# Designing a minibinder for an Enterococcus phage tail terminator

The target is a phage tail terminator family protein from Enterococcus, possibly a single domain of it: MDIMTAIGNALKVAIPDIKRIYREKTEQGFVGHSFYVYPIMERATAEISNYEMRRLSYCVVYFPDESKRNINRQLDEMRARLLDNVTHLPGVNLRLLDREAEPVDGALNYTFSVRYRGIYEQEYNPMTSLTQKGGVAENDS

The starting binder has 67 residues: MSLEDDAAIRVLTRNFELLIEKYGDSPKSPSIKSLFDVLASFGLTEEEIERRYEEAARRVEERRRRQ

The two are predicted to dock like this:
Amino acid sequence: MDIMTAIGNALKVAIPDIKRIYREKTEQGFVGHSFYVYPIMERATAEISNYEMRRLSYCVVYFPDESKRNINRQLDEMRARLLDNVTHLPGVNLRLLDREAEPVDGALNYTFSVRYRGIYEQEYNPMTSLTQKGGVAENDS
Amino acid sequence: MSLEDDAAIRVLTRNFELLIEKYGDSPKSPSIKSLFDVLASFGLTEEEIERRYEEAARRVEERRRRQ
Repeated sequence: MDIMTAIGNALKVAIPDIKRIYREKTEQGFVGHSFYVYPIMERATAEISNYEMRRLSYCVVYFPDESKRNINRQLDEMRARLLDNVTHLPGVNLRLLDREAEPVDGALNYTFSVRYRGIYEQEYNPMTSLTQKGGVAENDS
Repeated sequence: MSLEDDAAIRVLTRNFELLIEKYGDSPKSPSIKSLFDVLASFGLTEEEIERRYEEAARRVEERRRRQ
């Protein structure tokens, strides 16, 4: 399961009343009470030995339902729901780091990072087939 | 373009400030280039996106001068 899919699943679990979760811009635009998810950046840093640390950052945009009650209340409530309930990606067992929620002109911007360690793909043992799953060690809990 | 597309463009434009302020990113960085591509997918011209980036950079600079 890729990280974008894991984000969408975590959002749906935490906010089951959400109407849509988009990963791509659509010609029709976005509906109210929805999320748009996009990646901000990816960085890889070599560590001691064969380890490589990867850090990926994402943005989740919440669009309130403009046909309903006070927009600011919807944003404030979603801010609390995201900060309280969207703290982990169970599908890939990664914690969300540096979580920030900020209102932006009638929408809400929720940003975070995930971090995992990978092993260089030069070994010929069974663990080599799990290099792309370098976050497996973080799944022990 | 829908109202939600306008909101997405505003949020994505604000993320220029985040990249400049927190990461010191420049116009040639991969993250800035990626955000240009995302905004272009909403139909913005390169000139419009550059204007938005420059405005974000000015806002970051103004905040830093206020200490």

The target's site combines a strand surface, including Y36, Y38, I40, F63 and N109, with loops at K25–G32, P64–E66 and D105–G106. All structures and binding effects described here are computed, and none is measured. The starting binder, which has no reliably placed complex, is the first running best.

## 1. What does E4→T do in the binder's first helix?

E4→T is predicted to be advantageous and becomes the running best. The binder now takes up a defined position, with T4 hydrogen-bonded to the target's E66. Threonine's hydroxyl probably suits this acidic neighbor better than another negative charge does.

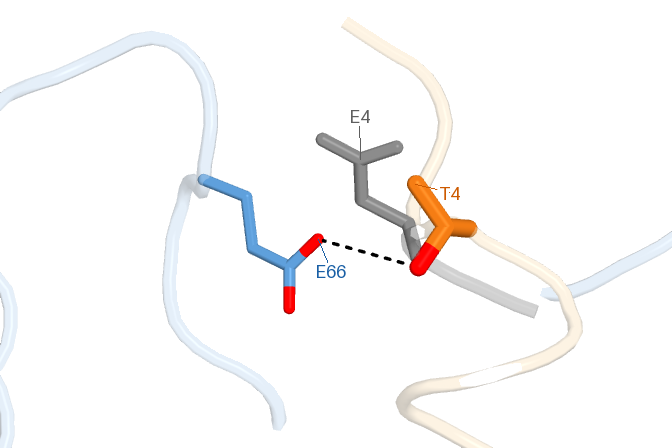
E4→T beside the target's E66, with the old side chain gray, the new one orange and target residues blue. Only one of the repeated predictions is pictured each time, with dashes for its possible hydrogen bonds; the text counts only contacts that most of the models share.

## 2. How does V11→D fare in the same helix?

Predicted affinity falls sharply. The binder's V11 rests against the target's F63 and A107, whereas the aspartate variant has no dependable placement. Burying a charge on this nonpolar patch is likely costly.

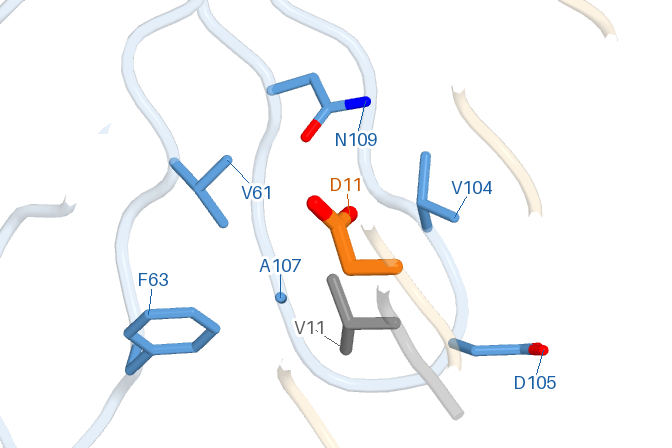
V11→D with the target's F63, D105 and A107.

## 3. What follows from L35→F in the second helix?

The variant is predicted to bind more weakly. Leucine lies against the target's Y38, and with phenylalanine the docking becomes uncertain. A rigid ring may not fit the space that leucine fills.

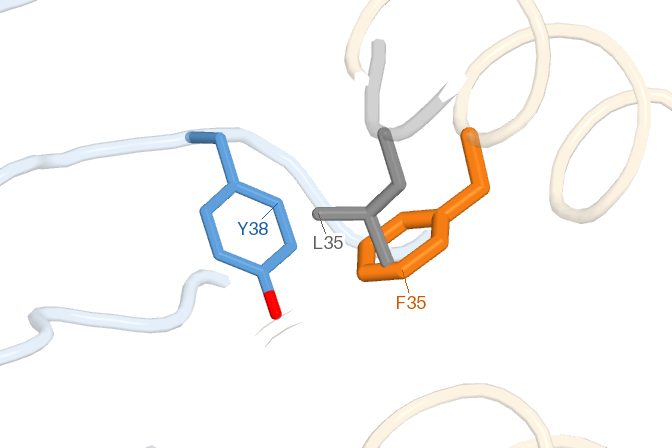
L35→F near the target's Y38.

## 4. What about S41→K, further along that helix?

It is predicted to be tolerated, with no gain, so serine stays. Both side chains touch the target's K25, suggesting a permissive spot. A backbone hydrogen bond between binder L3 and target F30 disappears at no evident net cost.

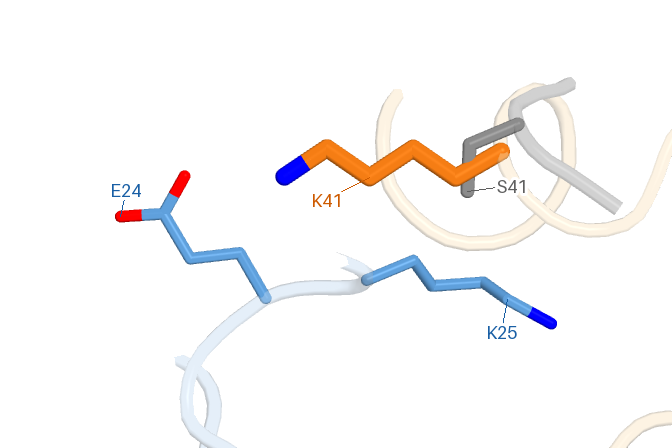
S41→K with the target's E24 and K25.

## 5. How does L3→M compare, near the binder's N-terminus?

It ranks about level and is not kept. Methionine preserves leucine's packing against the target's F63 and E66, though it loses touch with F30. One sizable hydrophobic side chain apparently serves as well as the other.

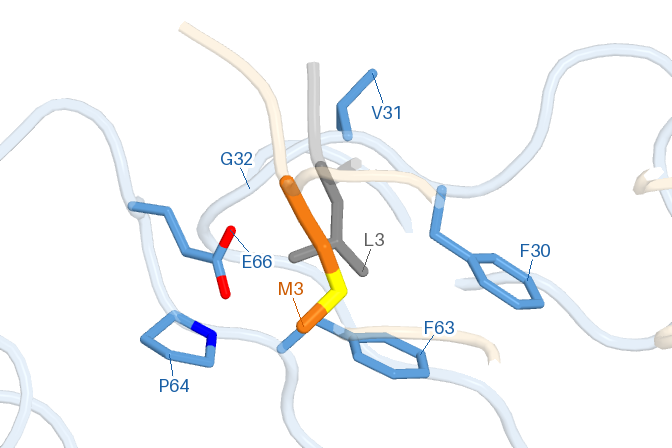
L3→M with the target's F30, F63 and E66.

## 6. What is the effect of R10→H in the first helix?

The substitution is expected to reduce affinity. Arginine lies against the target's D105, while histidine leaves the binding mode unresolved. Shorter and mostly uncharged, histidine is probably a poorer partner for an acidic loop.

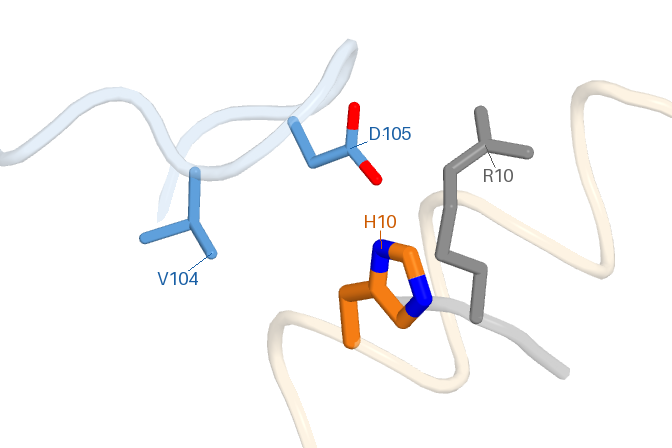
R10→H near the target's V104 and D105.

## 7. Where does N15→S leave the design?

It ranks lower. The amide of binder N15 hydrogen-bonds to the target's Y38 and N109, and with serine no convincing complex emerges. Serine is also polar, but probably too short to bridge these partners.

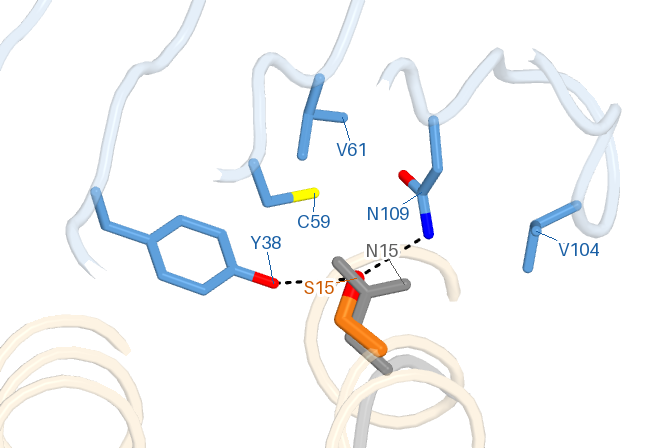
N15→S with the target's Y38 and N109.

## 8. What happens with A7→L in the first helix?

Predicted affinity rises greatly, and this becomes the running best. Alanine only grazes the target's E66, but leucine reaches F63, P64, E66 and G106, apparently filling vacant space between loops.

The neighbors shift too. Binder T4 settles against target F30 and V31, and binder D5 against target G29, while binder L3 releases target F30 and F63.

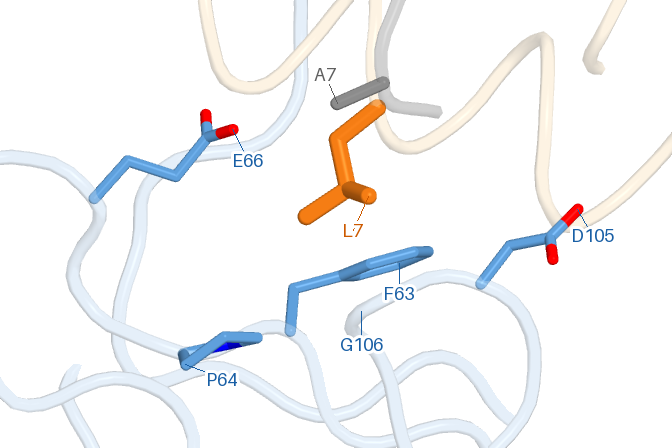
A7→L among the target's F63, P64, E66 and G106.

## 9. How does L3→A play out?

This variant is predicted to bind more weakly. Either residue merely brushes the target's E66, yet contacts vanish elsewhere: binder L7 with target P64, binder V11 with target D105, and binder L19 with target Y38. Since methionine is tolerated in step 5, bulk here may help seat the helix indirectly.

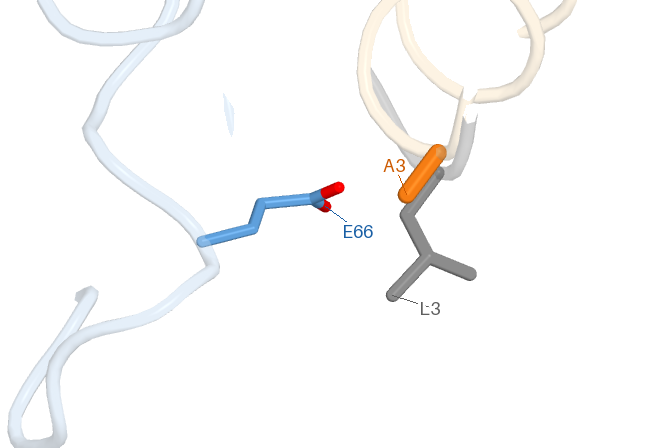
L3→A beside the target's E66.

## 10. What does A8→N bring to the first helix?

It is predicted to be severely damaging. Asparagine keeps alanine's contacts with the target's F30 and F63 and adds a hydrogen bond to the F30 backbone. However, binder T4 and D5 lose their hold on target F30, and D5 also leaves G29. A larger, polar group probably crowds this aromatic patch.

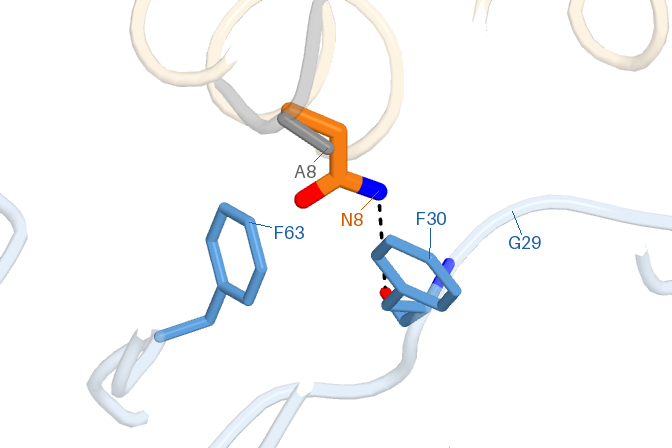
A8→N with the target's G29, F30 and F63.

## 11. What comes of V38→R in the second helix?

The design ranks far lower. Valine sits against the target's F30 and Y36, and with arginine the complex cannot be placed reliably. Its length and positive charge may be hard to accommodate so near the target's R23 and K25.

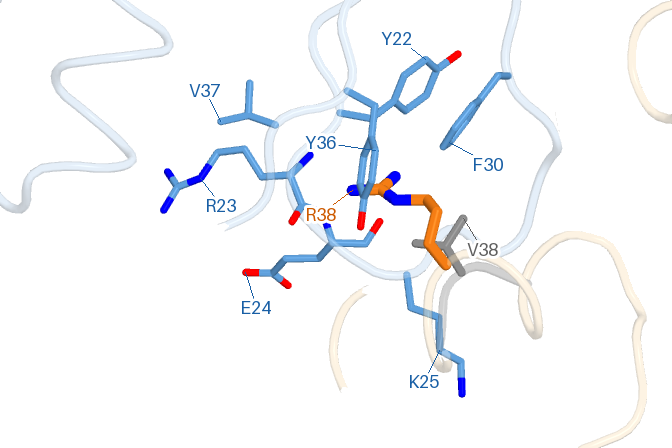
V38→R, laid onto the earlier pose, with the target's R23, K25, F30 and Y36.

## 12. How is D5→E received in the first helix?

Predicted affinity falls. Aspartate touches the target's G29 and hydrogen-bonds to the F30 backbone, whereas glutamate scarcely meets either. Binder S41 also loses a hydrogen bond to the backbone of target T26. The charge is unchanged, so the extra methylene probably spoils the geometry.

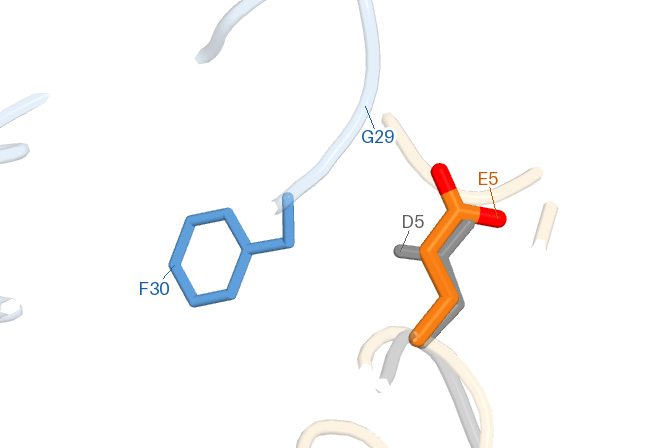
D5→E beside the target's G29 and F30.

## 13. What does S31→Y do in the second helix?

It is expected to reduce affinity greatly. Serine nestles against the target's Y38 and I40, with a backbone-to-backbone hydrogen bond to P39. Tyrosine trades these for contact with target M41, and binder L7, V11 and L19 each lose packing. The ring seems too large to let the helix lie close.

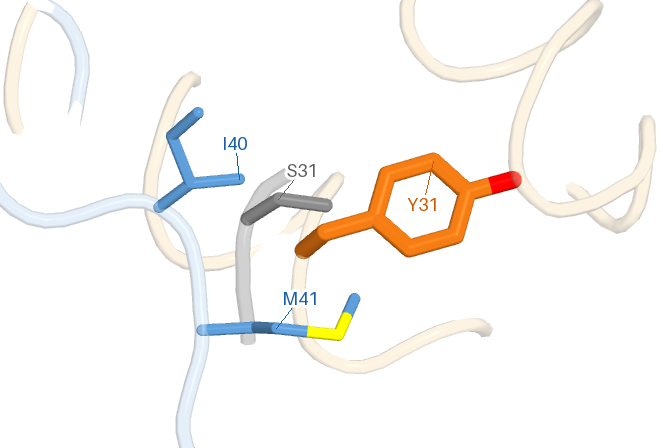
S31→Y with the target's I40 and M41.

## 14. How does F16→I fare in the first helix?

It is predicted to bind more tightly and is carried forward. Neither side chain touches the target consistently, so contacts do not explain the gain. A change in the binder's internal packing is one possibility.

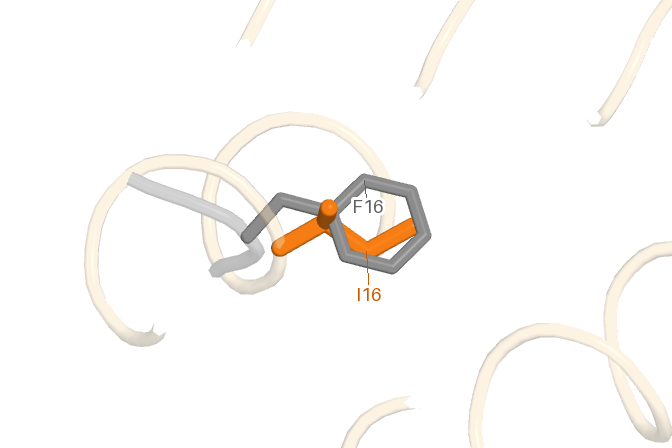
F16→I, with no target residue close enough to draw.

## 15. What do S31→A and V38→Q do together?

The pair is expected to enhance affinity, and both join the running best. Binder position 31 still meets target Y38 and I40, and binder position 38 still meets target F30 and Y36. Alanine stays small, and glutamine offers methylenes for packing without arginine's charge.

Binder D5 gains a hydrogen bond to the backbone of target G29, and binder F42 reaches target Q28. Binder L19 and L35 part from target I40 and Y36, respectively. Neither substitution can be credited alone.

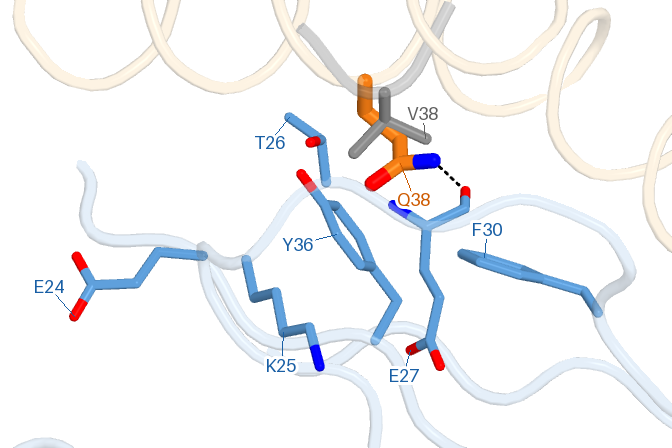
V38→Q with the target's K25, F30 and Y36.

## 16. What about S2→A, just before the first helix?

Predicted affinity is essentially unchanged, and serine stays. Alanine gives up serine's hydrogen bond to the backbone of target F30, and binder T4 loses its bond to the backbone of target G32. Water may compensate at this end of the chain.

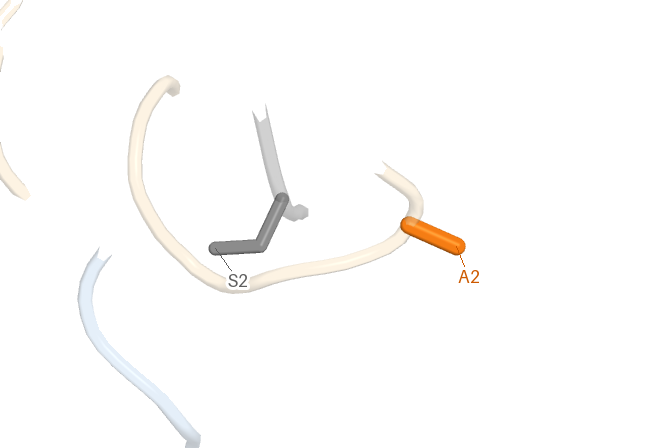
S2→A, with no target residue close enough to draw.

## 17. How do D5→N and Q38→N work as a pair?

Together they are predicted to bind much more weakly. Binder N5 loses aspartate's hydrogen bonds to the backbone of target G29 and F30. Binder N38 leaves target F30, keeps Y36, and hydrogen-bonds to Y36 and the E24 and T26 backbone. Binder S2 and T4 lose contacts as well. The new bonds apparently cannot offset a loosened grip on the target's G29–G32 stretch, though the blame cannot be divided.

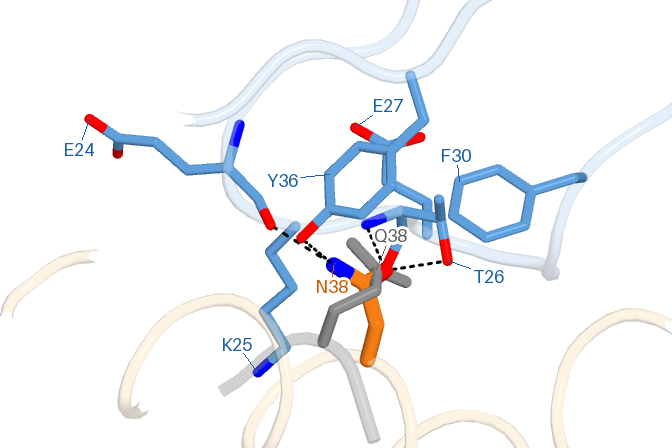
Q38→N with the target's E24, T26, F30 and Y36.

## 18. What follows from F42→Y in the second helix?

Predicted affinity drops steeply. Phenylalanine lies against the target's Q28 and F30, while tyrosine moves to G29 and hydrogen-bonds to the F30 backbone. Binder S2 loses its bond to that backbone, and binder T4 leaves target F30 and V31. Although binder L3 regains target F30 and F63, the added hydroxyl seems to disturb a better arrangement.

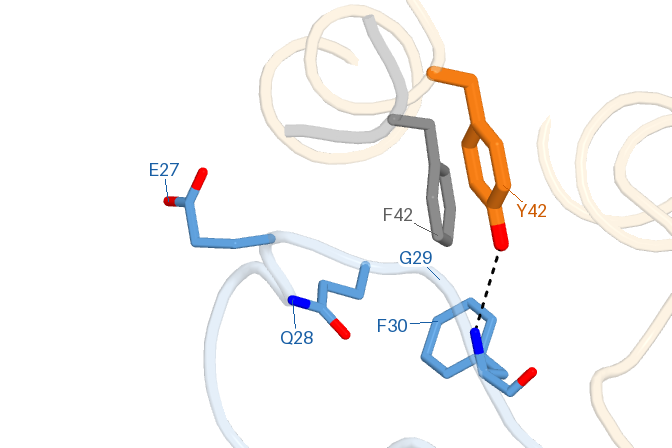
F42→Y with the target's Q28, G29 and F30.

## 19. What is the result of R14→Q with Q38→L?

The combination ranks far lower. Binder R14 packs against target V104, which glutamine only skims. Binder L38 retains target F30 and Y36 and adds K25, and binder R10 forms a salt bridge with target D105. Meanwhile binder S2 and T4 lose their hydrogen bonds to the target's backbone, and T4 leaves target F63. Those losses may outweigh the gains, but neither substitution is tested alone.

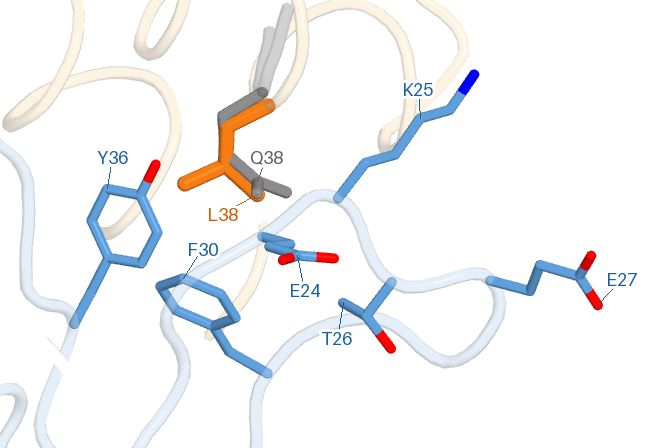
Q38→L with the target's K25, F30 and Y36.

## What does this target want from a binder?

The overall best comes from step 15 and carries E4→T, A7→L, F16→I, S31→A and V38→Q. It ranks far above the start, with a confidently predicted interface.

Its sequence is: MSLTDDLAIRVLTRNIELLIEKYGDSPKSPAIKSLFDQLASFGLTEEEIERRYEEAARRVEERRRRQ

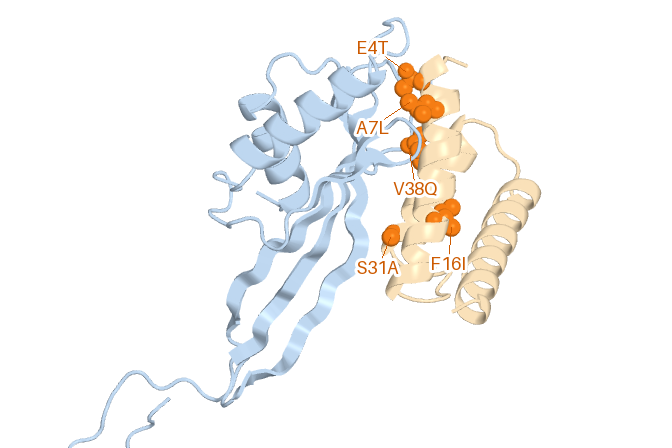
The final complex, with the target pale blue, the binder pale orange and side chains that differ from the start as orange spheres.

The predictions favor a first helix that fits closely around the target's F30 and F63. On the binder, that means threonine at 4, leucine at 7, a small alanine at 8 and a nonpolar valine at 11. Polar partners need the right reach: binder D5 for the backbone of target G29 and F30, and binder N15 for target Y38 and N109. Arginine is preferred to histidine at binder position 10, and some bulk at 3.

On the second helix, they favor a small residue at 31 and leucine at 35, both against the target's Y38. Binder Q38, tested only alongside A31, and binder F42 cover the target's F30. Binder positions 2 and 41 appear more forgiving.

The predictions argue against a negative charge at binder position 11, arginine at 38, and aromatic rings at 31 or 35. They also disfavor new polar groups at 8 or 42, whose added hydrogen bonds come at the expense of existing contacts with the target's F30 loop.